# Exploring an antibody interface with MJ0540

Our target is the uncharacterized protein MJ0540 from Methanocaldococcus jannaschii.

Target sequence: MEEIIDVKNPKEVIEYLNNIDVDEYVEIYFGRVHVEGRLMHYNDGLIRLVHEKYGIIEVEIEKILDDLLELVHSNGEKRVVLRFY

Starting antibody Fv, numbered sequentially along each chain: VH: QVQLVQSGAEVKKPGSSVKVSCKASGYTSTVYYIHWVRQAPGQGLEWIGVIVTEYDDPAYNQKFKGRATITADKSTSTAYMELSSLRSEDTAVYYCARLDYDVKLGKPSPVVWGQGTLVTVSS VL: QIQLTQSPSSLSASVGDRVTITCSASSSVGYIYWYQQKPGKAPKAWIYKTSNLESGVPSRFSGSGSGTDYTLTISSLQPEDFATYYCQQKSHLPLTFGGGTKVEIK

Predicted starting complex, target first:
């Protein structure tokens, strides 16, 4: 089941990320960059993702807010797509 | 089905170290999380840390950082938690646990706890 | 870190009683997970993602809540429900557990 949410204020992604559980899957599109993986933690604006092939990926969310295009969250029961304008 | 089997009970003196093993079986992916949790006698549950086994990549509760070392051996599917500079208040049952979720299958994975390892620290 | 406060810390109730255990988080979490632990045993997963019963958990158990306030309810207490129940959050490291609620049968 997919839910699409249009987000006008990119800072709202911070609240969303604070409510994602460890181990859930996250994809982030910002600028021309795509990163993805299982959430290891999100603390102090830093998200750490674990990818089965590409290893450990860290992103400072507050530094990419102006370039943020899409965040996808999957938890096995649902898929949530946050789109940013 | 996932099973976690831990090493046996240990009696240690203050100031020494203990290393508890946790052998995993039944995983379908090579990338999984092993959590470590302890429980002092008559007390609640306290999270120590986690490791991502394929990448040997741990994260720790700040309370234990500097004393706890979590490692993994992919070839034997075994995770280890070592606690140094032991004190009497470190007396507890130490558990390894699968607390994660297998998103690849589109279903929650069952939570699994190891049987526990009693570590007693006494003079 | 997220502190989880369980209430009550212990209770005694009769078979057939309705029992409610609360778990209050110091800040918002996505979900609460519940574990049942019997003496001398490892904890067992009981309720996942706030309201979903693990396989084999009797339907007299239920979970609810959102934000910071969560509950576990036993609609009609049975002798086998004697245990300590812990809540847990997985939204932030360190993972944290509530202090536990010991349920005793009168």

The structures we discuss are computed, so every effect on binding is a prediction rather than a measurement.

## 1. H:Gly106

Consider H:glycine 106 to arginine, which is predicted to leave binding about the same. (H: and L: mark the antibody's heavy and light chains; target residues have no prefix.) This CDR-H3 glycine only grazes Gly76, in a target loop, and the much longer arginine does no more. The starting design remains our baseline, the best so far.

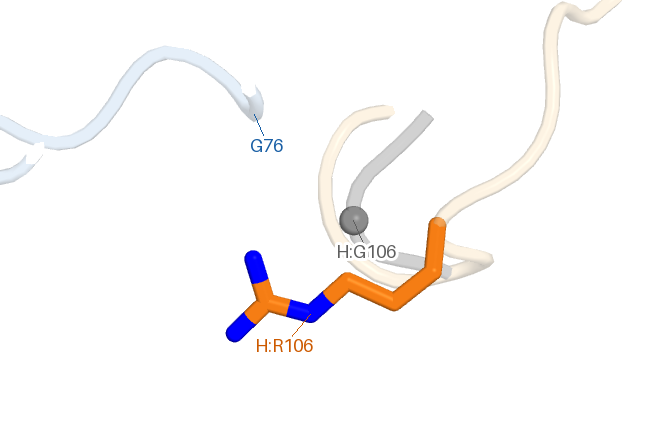
Here is H:glycine 106 to arginine near Gly76, with the old residue gray, the new one orange and the target blue. Only one of the repeated predictions is pictured each time, with dashes for its possible hydrogen bonds; only those that persist from model to model count as bonds in the text.

## 2. H:Val31 and H:Tyr33

There is reason to expect that H:valine 31 to lysine, together with H:tyrosine 33 to histidine, makes binding far weaker. In the baseline's CDR-H1, the valine rests against Glu52, while the tyrosine lies on Asp23 and Arg38 and hydrogen-bonds to the Leu39 backbone. The candidate cannot be placed reliably on the target, so we have no new contacts to read. Lost packing may contribute, but we cannot blame either mutation alone. We keep neither.

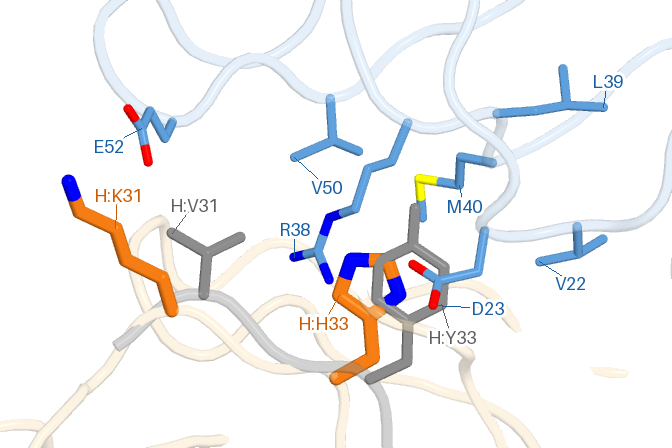
We see H:tyrosine 33 to histidine and H:valine 31 to lysine, with Asp23, Arg38, Leu39 and Glu52.

## 3. H:Gly106, L:Gly30 and L:Lys90

The thing to know about combining H:glycine 106 to glutamine, L:glycine 30 to asparagine and L:lysine 90 to arginine is that it greatly weakens the predicted interaction. Beforehand, the glycines skim Gly76 and Asn19 respectively, and the CDR-L3 lysine leans on Asp21 while its backbone bonds to that of Val22. Afterward, the modeled arrangement is too uncertain for contacts to explain the loss. The baseline stands.

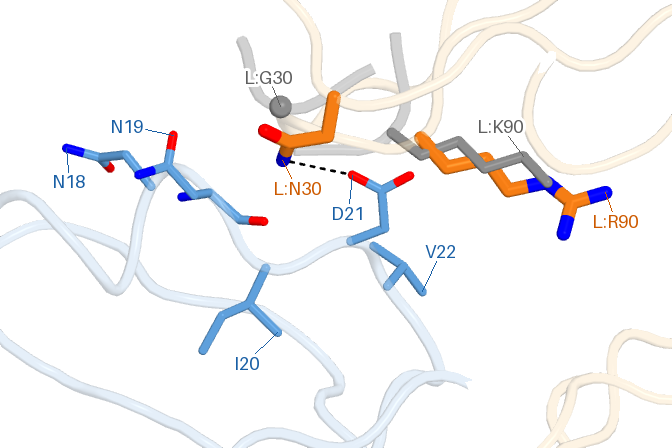
This view shows L:glycine 30 to asparagine and L:lysine 90 to arginine beside Asn18 through Val22.

## 4. H:Tyr33 and H:Tyr55

Carrying H:tyrosine 33 to tryptophan and H:tyrosine 55 to phenylalanine, the antibody is expected to attach more firmly. The tryptophan keeps Arg38, gives up Asp23 and the Leu39 hydrogen bond, and reaches Val22, Met40 and Val50. In CDR-H2, the phenylalanine stays on Val50 and Gly55 but loses Ile56 and, lacking a hydroxyl, the bonds to the His51 and Glu52 backbones.

Notice the trade: covering a nonpolar patch may be worth more here than those hydrogen bonds. We cannot divide the credit, and both mutations enter the baseline.

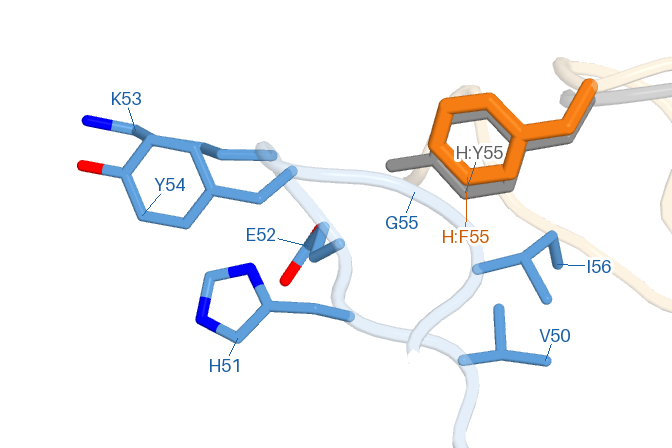
H:tyrosine 55 to phenylalanine appears against the target stretch from Val50 to Ile56.

## 5. L:Lys90

Upon mutating L:lysine 90 to arginine alone, the complex is predicted to form about as readily. Both residues are positive, both lie against Asp21, and both make the backbone hydrogen bond with Val22. That bond needs no particular side chain, which may help explain the tolerance. We stay with lysine.

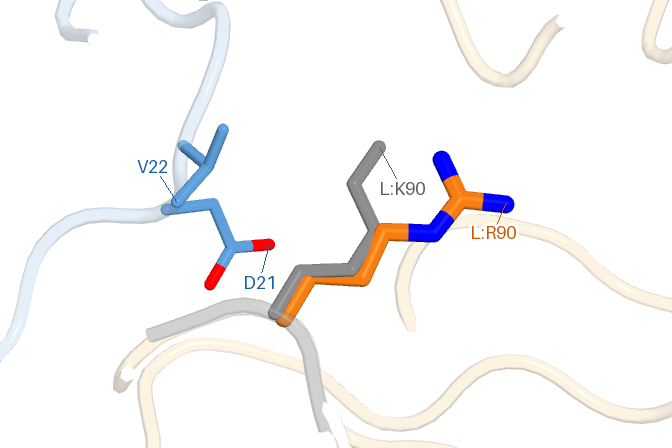
Here L:lysine 90 to arginine sits beside Asp21 and Val22.

## 6. H:Ser29, H:Trp33 and H:Gly106

Now consider H:serine 29 to phenylalanine, H:tryptophan 33 to phenylalanine and H:glycine 106 to arginine, which together worsen predicted binding. H:Phe29 loses the serine's hydrogen bond to Glu52 and finds no lasting partner. The smaller ring of H:Phe33 keeps Arg38 and Val50 and picks up Asp23, but leaves Val22 and Met40.

Meanwhile, H:Arg106 forms salt bridges with Glu27 and Glu36 and hydrogen bonds with Tyr25 and the Gly76 backbone. Attractive new contacts, then, need not add up to a better design. The baseline is unchanged.

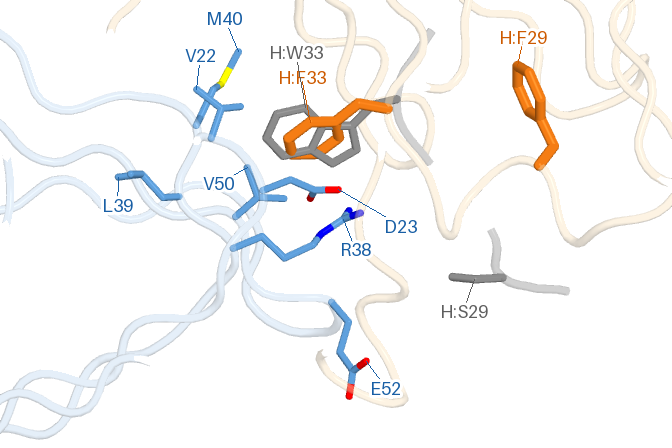
We see H:tryptophan 33 to phenylalanine and H:serine 29 to phenylalanine, with Val22, Arg38, Met40, Val50 and Glu52.

## 7. H:Val103

We have reason to expect that H:valine 103 to proline makes binding slightly stronger. The valine, in CDR-H3, touches Glu24, Tyr25 and Asn75, whereas the proline keeps only Tyr25, so contacts do not explain the gain. Proline restricts the backbone and might steady the loop in a useful shape. We carry it forward.

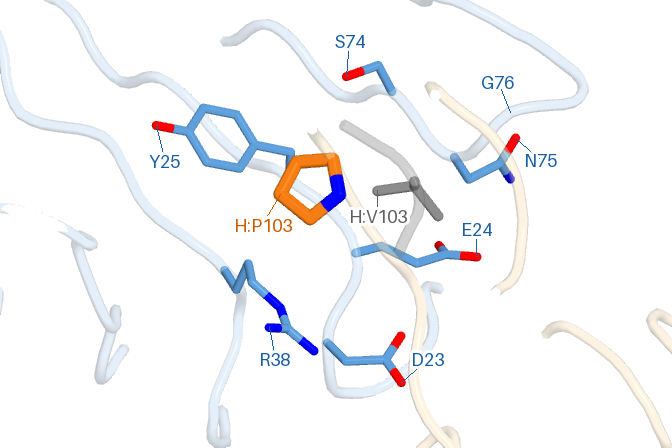
H:valine 103 to proline is shown with Glu24, Tyr25, Arg38 and Asn75.

## 8. H:Trp33 and H:Asp57

What to know about H:tryptophan 33 to phenylalanine with H:aspartate 57 to glutamate is that the pair leaves the modeled interaction about as strong. This time the phenylalanine retains Val22, Arg38, Met40 and Val50, losing only Asp23. In CDR-H2, the longer glutamate preserves the aspartate's salt bridge to Arg48 and its contact with Ile56. Similar chemistry seems to do a similar job, and we adopt neither mutation.

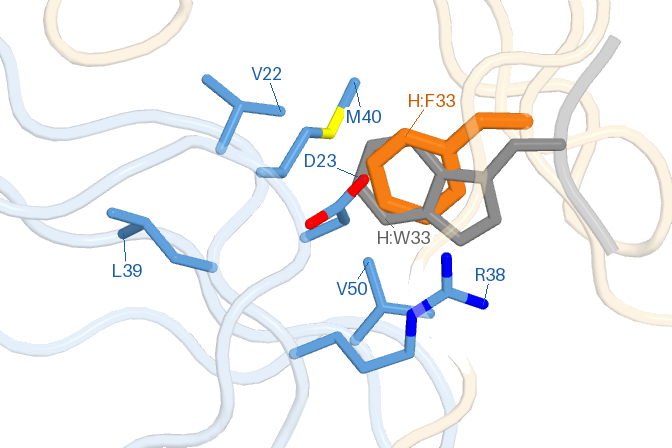
This is H:tryptophan 33 to phenylalanine among Val22, Asp23, Arg38, Met40 and Val50.

## 9. H:Gly106

Carrying H:glycine 106 to arginine alone, our present baseline is predicted to attach with about equal firmness. Where glycine just brushes Gly76, arginine lies on Tyr25 and forms salt bridges with Glu27 and Glu36. But it also approaches the positive Arg79, and the bridges from H:Asp100 to Arg38 and from L:Lys90 to Asp23 disappear. The gains and losses may cancel. We keep the baseline.

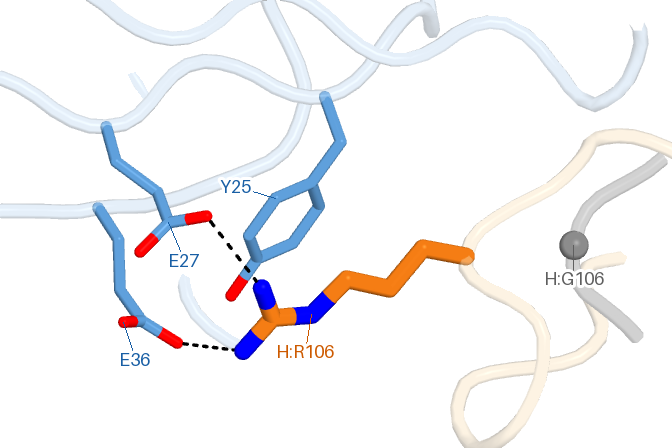
With the old antibody laid onto the new pose, we see H:glycine 106 to arginine near Tyr25, Glu27 and Glu36.

## 10. H:Glu54, H:Gly106 and L:Lys90

Upon mutating H:glutamate 54 to lysine, H:glycine 106 to arginine and L:lysine 90 to arginine, we expect the complex to form less readily. H:Lys54 bonds to the Glu52 backbone, where the glutamate has no stable contact. H:Arg106 reaches Met1 and bonds to the Gly76 and Glu77 backbones. L:Arg90 holds Asp21 and Val22 but lacks the lysine's salt bridge to Asp23.

Elsewhere, H:Trp33 comes away from Val22 and Met40. That may contribute, though we cannot trace it to one mutation. We set this candidate aside.

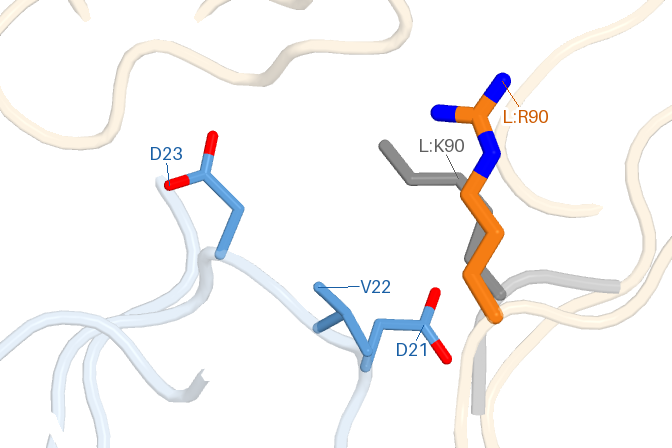
Here is L:lysine 90 to arginine alongside Asp21, Val22 and Asp23.

## 11. H:Phe55 and L:Lys90

Consider H:phenylalanine 55 to tryptophan with L:lysine 90 to asparagine, a pair predicted to worsen binding. The larger ring keeps Gly55 and Ile56 but loses Val50, as does H:Trp33. The short, neutral asparagine still bonds to the Val22 backbone, but gives up the packing against Asp21 and the salt bridge to Asp23. Poorer nonpolar fit or lost charge could each be responsible. Neither mutation stays.

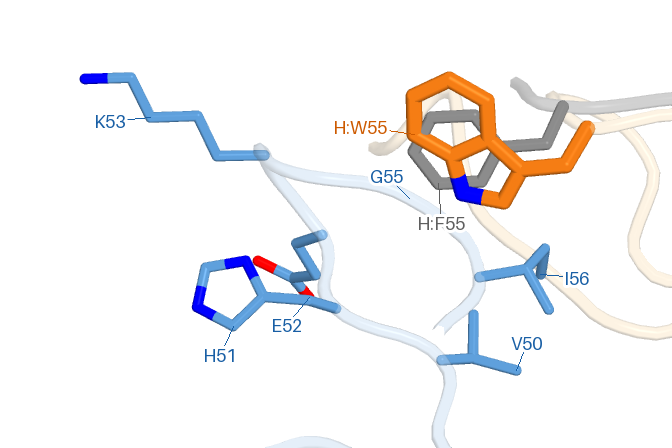
H:phenylalanine 55 to tryptophan appears with Val50, Gly55 and Ile56.

## 12. H:Gly106

There is reason to expect that H:glycine 106 to tyrosine makes binding neither stronger nor weaker. The ring turns a glancing approach to Gly76 into packing against Gly76 and Glu77, and H:Pro103 gains a backbone bond to Gly76. Simply touching more of this loop seems insufficient, and the baseline holds.

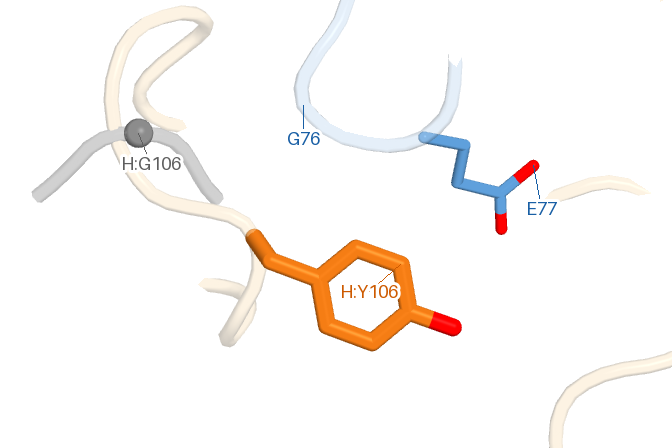
We see H:glycine 106 to tyrosine by Gly76 and Glu77, with the old antibody superimposed on the new pose.

## 13. L:Asn52

The thing to know about L:asparagine 52 to lysine is that it leaves predicted affinity essentially alone. This CDR-L2 position exchanges a hydrogen bond to Glu77 for a salt bridge, while nearby L:Lys49 loses its packing against Asn75 and Glu77. Charged groups must shed water to pair up, so the exchange may yield little. We retain asparagine.

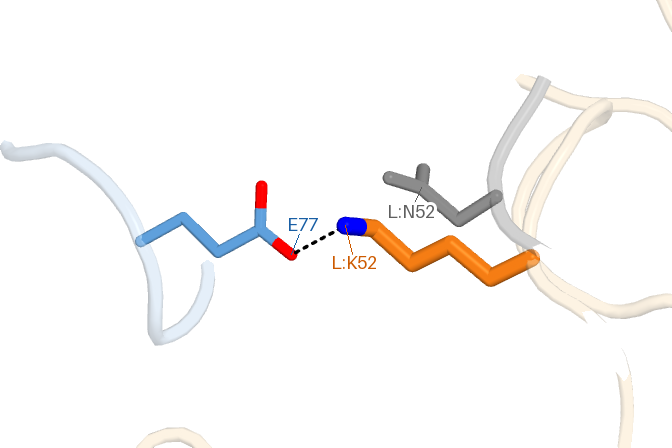
This view shows L:asparagine 52 to lysine next to Glu77.

## 14. H:Ser29, H:Glu54 and H:Gly106

Carrying H:serine 29 to phenylalanine, H:glutamate 54 to lysine and H:glycine 106 to arginine, the antibody is predicted to attach far more firmly. H:Phe29 again surrenders the bond to Glu52 without finding a partner. H:Lys54, replacing an unengaged acid in CDR-H2, meets Glu52 through both a salt bridge and a bond to its backbone. H:Arg106 settles against Tyr25 and Ser74 and bonds backbone to backbone with Gly76. Elsewhere, H:Asp57 loses Arg48 and Ile56.

Reversing a charge near Glu52 makes chemical sense, yet each of these mutations also appears in a candidate that fares worse. The benefit seems to depend on the combination, and contacts do not fully explain its size. All three join the baseline.

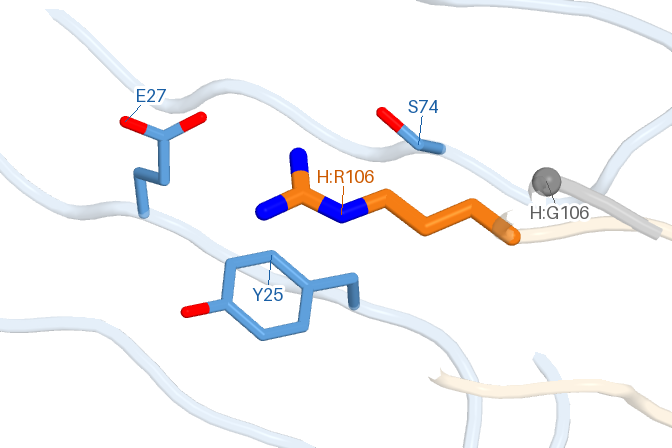
Here H:glycine 106 to arginine is drawn with Tyr25, Glu27 and Ser74.

## 15. H:Pro108

Upon mutating H:proline 108 to arginine, the complex is expected to form more readily. The CDR-H3 proline rests against Gly76; the arginine instead makes a backbone hydrogen bond with it, as H:Arg106 lets its own go. H:Tyr101 also gains contact with Gly76 and a bond to the Tyr25 backbone. Replacing proline frees the backbone and restores an amide hydrogen, so the gain may owe more to loop geometry than to charge. We keep this mutation.

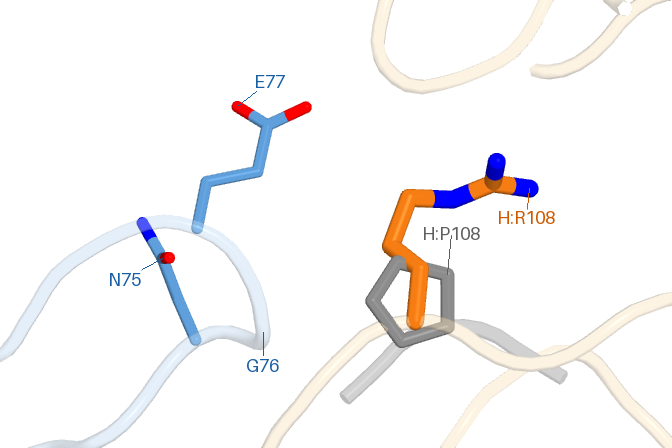
H:proline 108 to arginine is shown beside Asn75, Gly76 and Glu77.

## What the predictions favor

This last candidate is our best overall, with far stronger predicted binding than the start. It carries H:Phe29, H:Trp33, H:Lys54, H:Phe55, H:Pro103, H:Arg106 and H:Arg108, with the light chain unchanged.

Final sequence: VH: QVQLVQSGAEVKKPGSSVKVSCKASGYTFTVYWIHWVRQAPGQGLEWIGVIVTKFDDPAYNQKFKGRATITADKSTSTAYMELSSLRSEDTAVYYCARLDYDPKLRKRSPVVWGQGTLVTVSS VL: QIQLTQSPSSLSASVGDRVTITCSASSSVGYIYWYQQKPGKAPKAWIYKTSNLESGVPSRFSGSGSGTDYTLTISSLQPEDFATYYCQQKSHLPLTFGGGTKVEIK

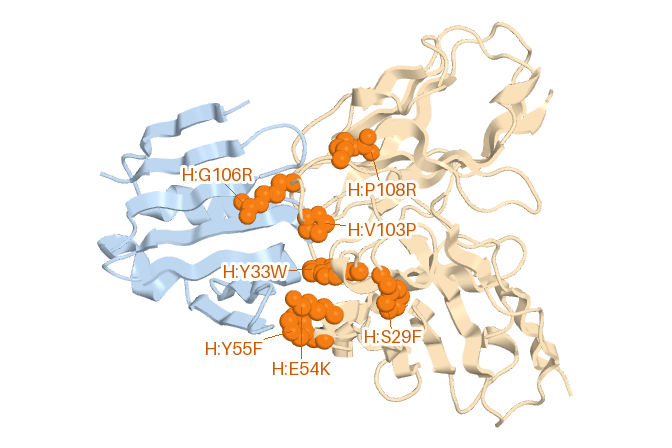
The whole final complex shows the target in pale blue, the antibody in pale orange and the mutated side chains as orange spheres.

So what does MJ0540 want? The predictions favor aromatic cover for its nonpolar strand residues, with H:Trp33 over Met40 and Val50 and H:Phe55 also on Val50. They favor positive side chains near its acids, at least in combination with H:Phe29: H:Lys54 by Glu52, and H:Arg106 by Glu27. In CDR-H3, they favor proline at H:103 and arginine at H:108, in a loop where H:Tyr101 lies across Asp23, Glu24, Asn75 and Gly76.

On the light chain, the favored design keeps L:Tyr33, L:Lys49 and L:Lys90 around Asp21, the polar L:Ser28 and L:His92 at the helical Asn19 and Asn18, and the nonpolar L:Leu93 on Val22 and Met40.

The predictions argue against pairing H:Lys31 with H:His33, pairing H:Trp55 with L:Asn90, or combining H:Gln106, L:Asn30 and L:Arg90. They also caution against counting on an added salt bridge alone, since the same mutation can appear in both better and worse designs.